Client: Which surface of the target does this nanobody cover?

Consultant: Several strands, a helix and neighboring loops on the EIIB domain of the glucose-specific PTS component EIIBCA from Corynebacterium glutamicum. All structures and binding effects here are computed predictions, not laboratory measurements.

Client: The target sequence is: MASKLTTTSQHILENLGGPDNITSMTHCATRLRFQVKDQSIVDQQEIDSDPSVLGVVPQGSTGMQVVMGGSVANYYQEILKLDGMKHFA

The starting nanobody, numbered sequentially rather than by an antibody scheme, is: EVQVVESGGGLVQPGGSLRLSCAASGFTSPFSSSWVGWYRQAPGNQHERVAIIKLSDRTHYPDSVKGRFTISRDNAKNTGYLQMNSLKSEDTAVYYCATDDPDDPDDDIDYWGQGTQVTVSS

Predicted complex (target, then binder):
Amino acid sequence: MASKLTTTSQHILENLGGPDNITSMTHCATRLRFQVKDQSIVDQQEIDSDPSVLGVVPQGSTGMQVVMGGSVANYYQEILKLDGMKHFA
Amino acid sequence: EVQVVESGGGLVQPGGSLRLSCAASGFTSPFSSSWVGWYRQAPGNQHERVAIIKLSDRTHYPDSVKGRFTISRDNAKNTGYLQMNSLKSEDTAVYYCATDDPDDPDDDIDYWGQGTQVTVSS
């Protein structure tokens, strides 16, 4: 079975519209911080439904924060391993 | 500075109830823009999250407390709550409240209180 870390990371990326929708990814101490090409295809409710996600916050016209709490660095590194994401490293 | 203070812990009999409070102060953003989480730690164990109320007001509980614990908040008072019913000896732990301040210009970090002891013993 895939780990919860891997499963949640895949779920976040898919519901952000996949790697082709992502223009940048960083994180702070508690939040993943994405810039996306198209905010309207982001399924915020689906991301928010994950038990590990504490919030989803659009920022401006292209920003999207996914709040993970203190474990955020683990999710950031896991997302970097997914297909189409390693060039953000 | 952001501060979080838990209160409401104590000694109760099995089957009893307690209501914990999480008073937050010093935030630069509205409390409604933050999440509130309750965690517990018994000696020798890692923290276990027992309740979360998300920015969306969606809540989540692990199976060990689901149906017995209820998280809520009063955004006007900057206060989170954990109602604990049907307490069991295995609920004995130090209970911590945590939150963040998304408008902190330096970073978004977790703020944790010092904890409040809950002891369930006959």
């Amino acid at each position: 079975m895939a780990s919860k870390l891997t499963t949640t990371s895949q779920h976040i990326l898919e519901n952000l519209g996949g790697p082709d929708n992502i223009t940048s990814m960083t994180h702070c101490a508690t939040r993943l911080r994405f810039q996306v090409k198209d905010q309207s295809i982001v399924d915020q409710q689906e991301i928010d439904s994950d038990p590990s996600v504490l919030g989803v916050v659009p920022q401006g016209s292209t920003g999207m924060q996914v709040v993970m709490g203190g474990s955020v660095a683990n999710y950031y590194q896991e997302i970097l391993k997914l297909d189409g994401m390693k060039h953000f490293a | 500075e952001v501060q979080v203070v838990e209160s409401g812990g104590g000694l109760v009999q099995p089957g009893g109830s307690l209501r914990l409070s999480c008073a937050a102060s010093g935030f630069t953003s509205p409390f409604s823009s933050s999440w509130v989480g309750w965690y517990r730690q018994a000696p020798g164990n890692q923290h276990e999250r027992v309740a979360i109320i998300k920015l969306s007001d969606r809540t989540h509980y692990p199976d060990s407390v689901k149906g017995r614990f209820t998280i809520s908040r009063d955004n006007a008072k900057n206060t989170g709550y954990l109602q604990m019913n049907s307490l069991k000896s295995e609920d004995t732990a130090v209970y911590y409240c945590a939150t963040d301040d998304p408008d902190d210009p330096d970073d978004d970090i977790d703020y944790w209180g010092q904890g409040t002891q809950v002891t369930v013993s006959s």

The first step is P102D/D110I in CDR3. Our Pro102 rests against target Arg31, and our Asp110 hydrogen-bonds to the backbone of target Gly70. Would predicted binding be weaker or stronger?

Consultant: Much stronger, so this becomes the working design. Asp102 adds a salt bridge to Arg31, while Ile110 lies against target Thr30 and Gly69. Charge pairing and nonpolar contact may both contribute.

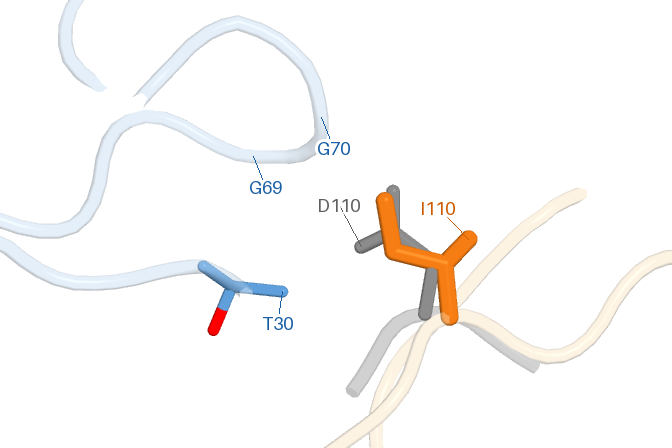
D110I near Thr30, Gly69 and Gly70, with the old side chain gray, the new one orange and target residues blue. Here and below, any dashes link polar atoms that lie close in one sampled model; some don't hold up in repeat predictions, and the text doesn't count them.

Client: In L55I/D57G/I109V, only our Leu55 has steady contacts, pairing backbones with target Leu54 and touching Gly55. Gain, loss or neutral?

Consultant: Neutral in the prediction, so the working design stands. Ile55 keeps both contacts and reaches target Val57, while our Ile110 loses Gly69. Preserving the backbone pairing probably keeps the effect small.

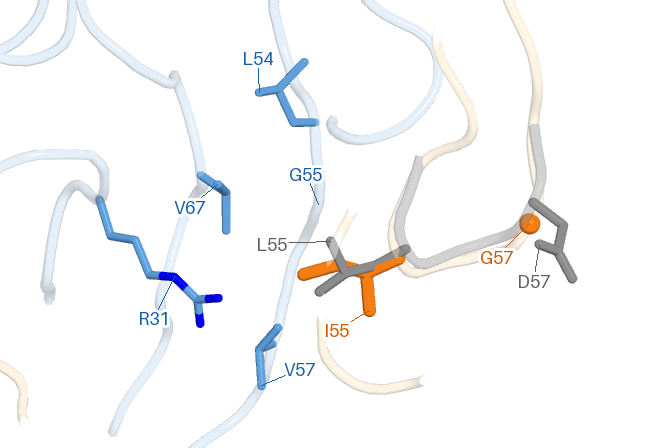
L55I and D57G with target Leu54, Gly55 and Val57.

Client: L55N/D100S replaces that same leucine and our Asp100, which forms a salt bridge with target Arg31. Does affinity improve?

Consultant: No, predicted affinity is poorer, and both swaps are dropped. Asn55 loses the backbone pairing and only grazes the target, and Ser100 has no steady contact. Either loss could be responsible.

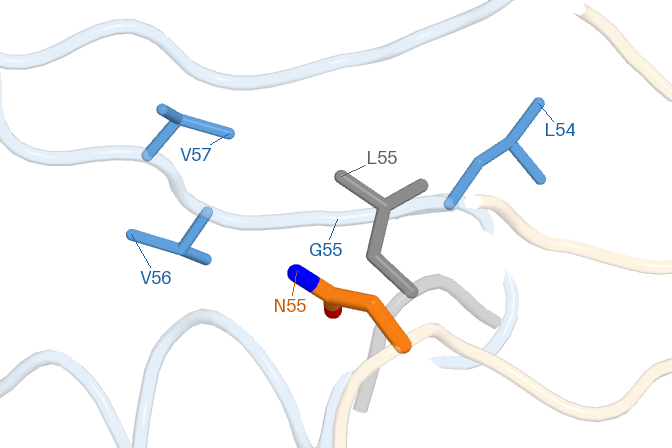
L55N beside the target strand from Leu54 to Val57.

Client: Take D102S/P105W. Our Asp102 pairs with target Arg31, and our Pro105 backbone hydrogen-bonds to target Arg33. Weaker or stronger?

Consultant: Probably neither; modelled binding is roughly equal, so neither swap stays. Ser102 only brushes Arg31, and Trp105 finds no lasting partner. New bonds from our Asp108 to the target backbone at Ala29 and Arg31 may compensate.

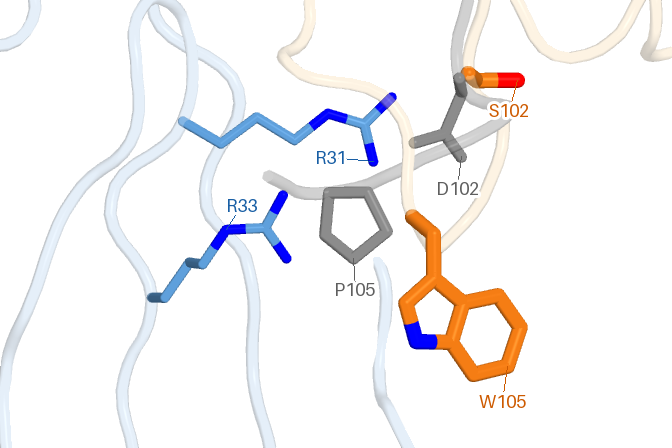
D102S and P105W with target Arg31 and Arg33.

Client: How would you label L55I/D100E/I110E? Our Leu55 pairs with the target strand, Asp100 with target Arg31, and Ile110 sits against target Thr30 and Gly69.

Consultant: A slight predicted gain, and all three carry forward. Ile55 keeps the pairing, Glu100 reaches both Arg31 and Thr30, and Glu110 touches Gly69 and bonds to the target's Gly70 backbone. Glu100's extra reach may help, but its effect isn't isolated.

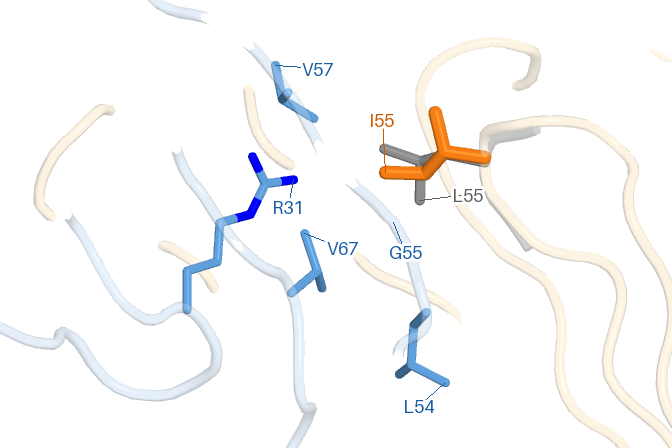
L55I with target Leu54, Gly55 and Val57.

Client: E100Q/D102A removes two acids paired with target Arg31; our Glu100 also bonds to target Thr30. Is affinity better?

Consultant: No, it is predicted to be about equal, and the working design stays. Gln100 keeps the Thr30 bond, while Ala102 hardly reaches Arg31. Our Asp107 gains a salt bridge with target Arg33, suggesting this acidic loop has alternative ways to pair.

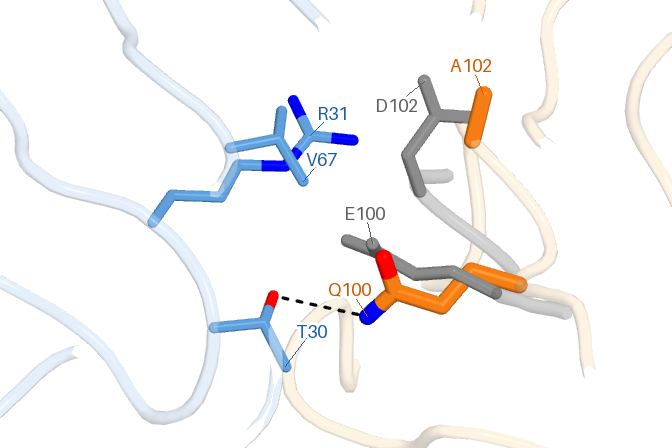
E100Q and D102A near target Thr30 and Arg31.

Client: Now K54H, in CDR2. Our Lys54 hydrogen-bonds to the target backbone at Asp48, Asp50 and Val53, and leans on Val53 and Leu54. Would binding weaken or strengthen?

Consultant: It is predicted to weaken greatly, so lysine stays. His54 still bonds to Asp48 and Val53 but misses Asp50, and our Arg58 loses its salt bridge with Asp48. A short, mostly neutral ring probably cannot replace a flexible ammonium group serving three backbone carbonyls.

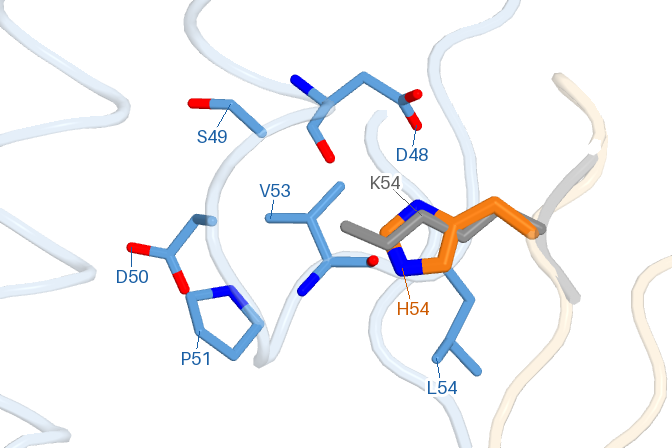
K54H among target Asp48, Asp50, Val53 and Leu54.

Client: With E100S/D102P/E110D, our Glu100 starts on target Thr30 and Arg31, Asp102 on Arg31, and Glu110 on target Gly69 and Gly70. Gain, loss or neutral?

Consultant: A predicted loss, so none is kept. All three replacements only skim the target. Our Asp107 again pairs with target Arg33, apparently too little to offset loosening three positions together.

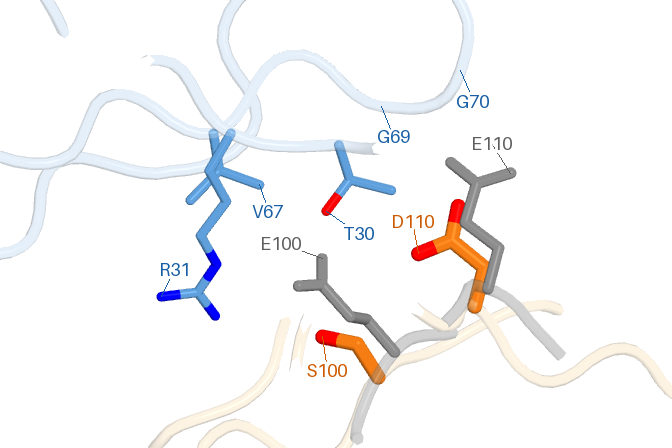
E110D and E100S with target Thr30, Arg31, Gly69 and Gly70.

Client: Does W35Y/E110I improve affinity? Our Trp35, in CDR1, lies against target Leu54, and our Glu110 meets those two glycines.

Consultant: No, computed affinity is about equal, and the pair is set aside. Tyr35 touches target Leu54 and Val67, while Ile110 trades the Gly70 bond for contact with target Thr30. These contacts alone don't explain the tie.

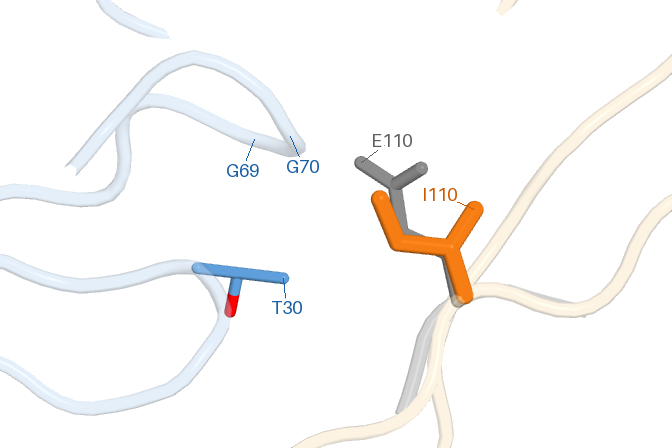
E110I near target Thr30, Gly69 and Gly70.

Client: Consider D102P/D108L/E110D. Our Asp108 touches target Cys28 and bonds to Thr30; the other two hold target Arg31 and the glycines. Weaker or stronger?

Consultant: Weaker, the prediction says, so nothing carries forward. All three new residues make only glancing contact. Leucine cannot supply aspartate's side-chain hydrogen bonds, but restoring the starting Pro102 and Asp110 could itself explain the decline.

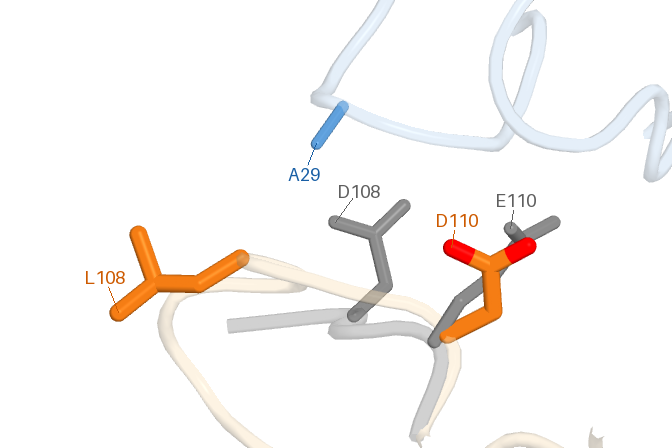
D108L and E110D with target Ala29, the old binder overlaid on the new pose.

Client: What label does E110I get alone, replacing the glutamate that meets target Gly69 and Gly70?

Consultant: A slight predicted gain, making this the working design. Ile110 settles against target Thr30 and Gly69, and our Asp108 also gains packing against Thr30. Nonpolar contact seems to suit this patch, and W35Y may have masked that small benefit earlier.

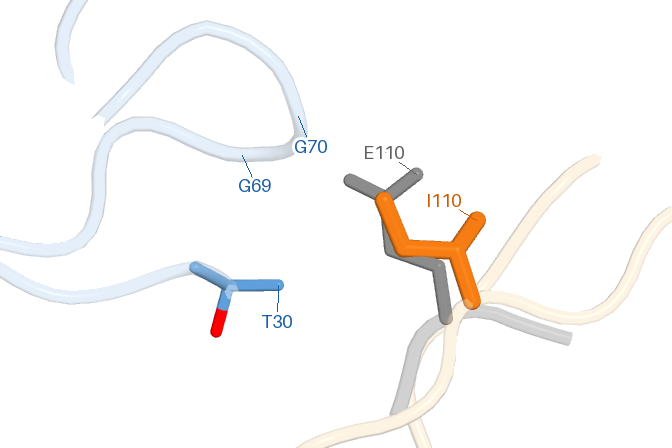
E110I beside target Thr30, Gly69 and Gly70.

Client: K54A trims the lysine bonded to the target backbone at Asp48, Asp50 and Val53. Does that give better affinity?

Consultant: No, expected affinity is poorer, and the swap is discarded. Ala54 retains only the contact with target Leu54. Together with histidine's result, this suggests the site needs lysine's reach and charged tip.

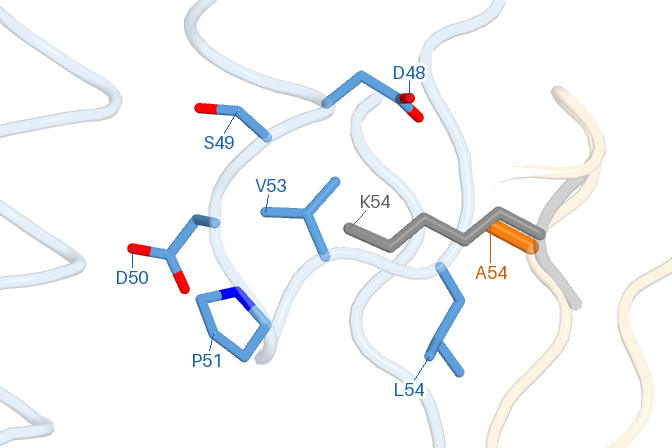
K54A among target Asp48, Asp50, Val53 and Leu54.

Client: What about W35V/R58S/D108Y? Our Trp35 covers target Leu54. Our Arg58 engages target Gln45, Asp48 and Ser49, and our Asp108 now holds target Thr30, Arg31 and Arg33. Weaker or stronger?

Consultant: Far weaker, as modelled, so the working design stands. No reliable binding arrangement emerges, leaving the new contacts unknown. Removing a large aromatic ring and salt bridges in two regions is plausibly too much, though no single swap can be blamed.

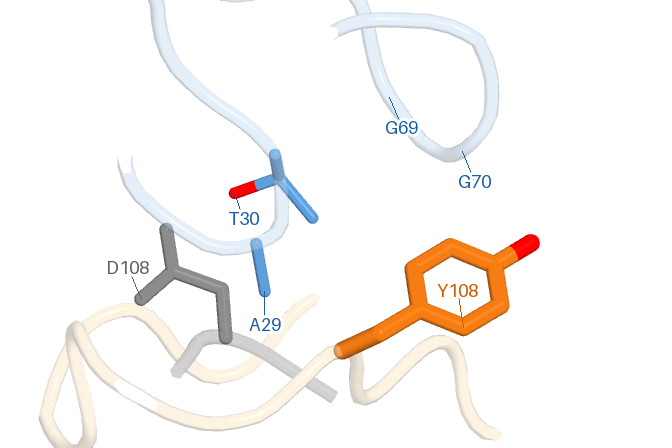
D108Y with target Ala29, Thr30, Gly69 and Gly70, the old binder overlaid on the new pose.

Client: In P30G/E100A/I109V, only our Glu100 has steady partners, target Thr30 and Arg31. Gain, loss or neutral?

Consultant: Neutral by prediction, and not adopted. None of the replacements holds a steady contact, but our Asp107 picks up target Cys28 and Ala29, perhaps compensating. This tolerance hints that L55N was the costlier half of L55N/D100S.

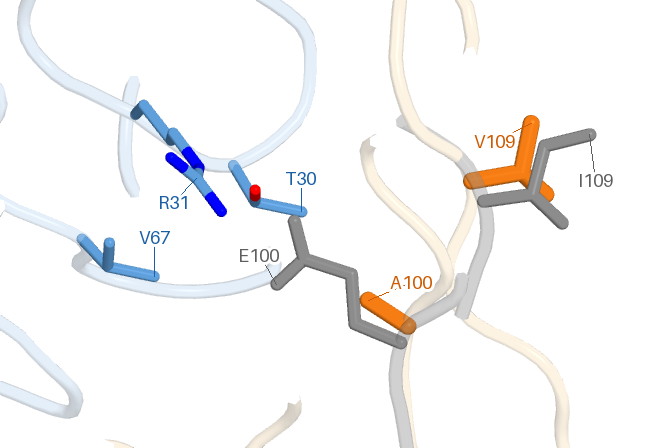
E100A and I109V with target Thr30, Arg31 and Val67.

Client: Which design is best overall?

Consultant: The one carrying L55I/D100E/P102D/D110I, predicted to bind far better than the start: EVQVVESGGGLVQPGGSLRLSCAASGFTSPFSSSWVGWYRQAPGNQHERVAIIKISDRTHYPDSVKGRFTISRDNAKNTGYLQMNSLKSEDTAVYYCATEDDDDPDDDIIYWGQGTQVTVSS

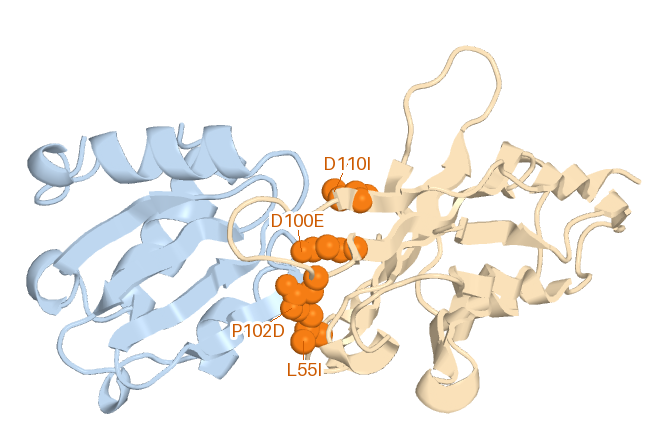
The final complex, with the target pale blue, the binder pale orange and changed side chains as orange spheres.

Client: So what does this target want from a binder?

Consultant: In CDR2, the predictions favor Lys54 reaching the target's backbone carbonyls, and leucine or isoleucine at 55 pairing with its strand. They also support keeping our Trp35 against target Leu54, our Arg58 opposite target Asp48, and our Asp108 by target Thr30, Arg31 and Arg33, though that evidence comes from combined swaps.

In CDR3, they favor acids facing those arginines and, narrowly over glutamate, isoleucine at 110 against target Thr30 and Gly69. Binder positions 100 and 102 can tolerate losing their charge, apparently because neighboring aspartates step in. The predictions discourage histidine or alanine at 54, Pro102 together with Asp110, and probably asparagine at 55.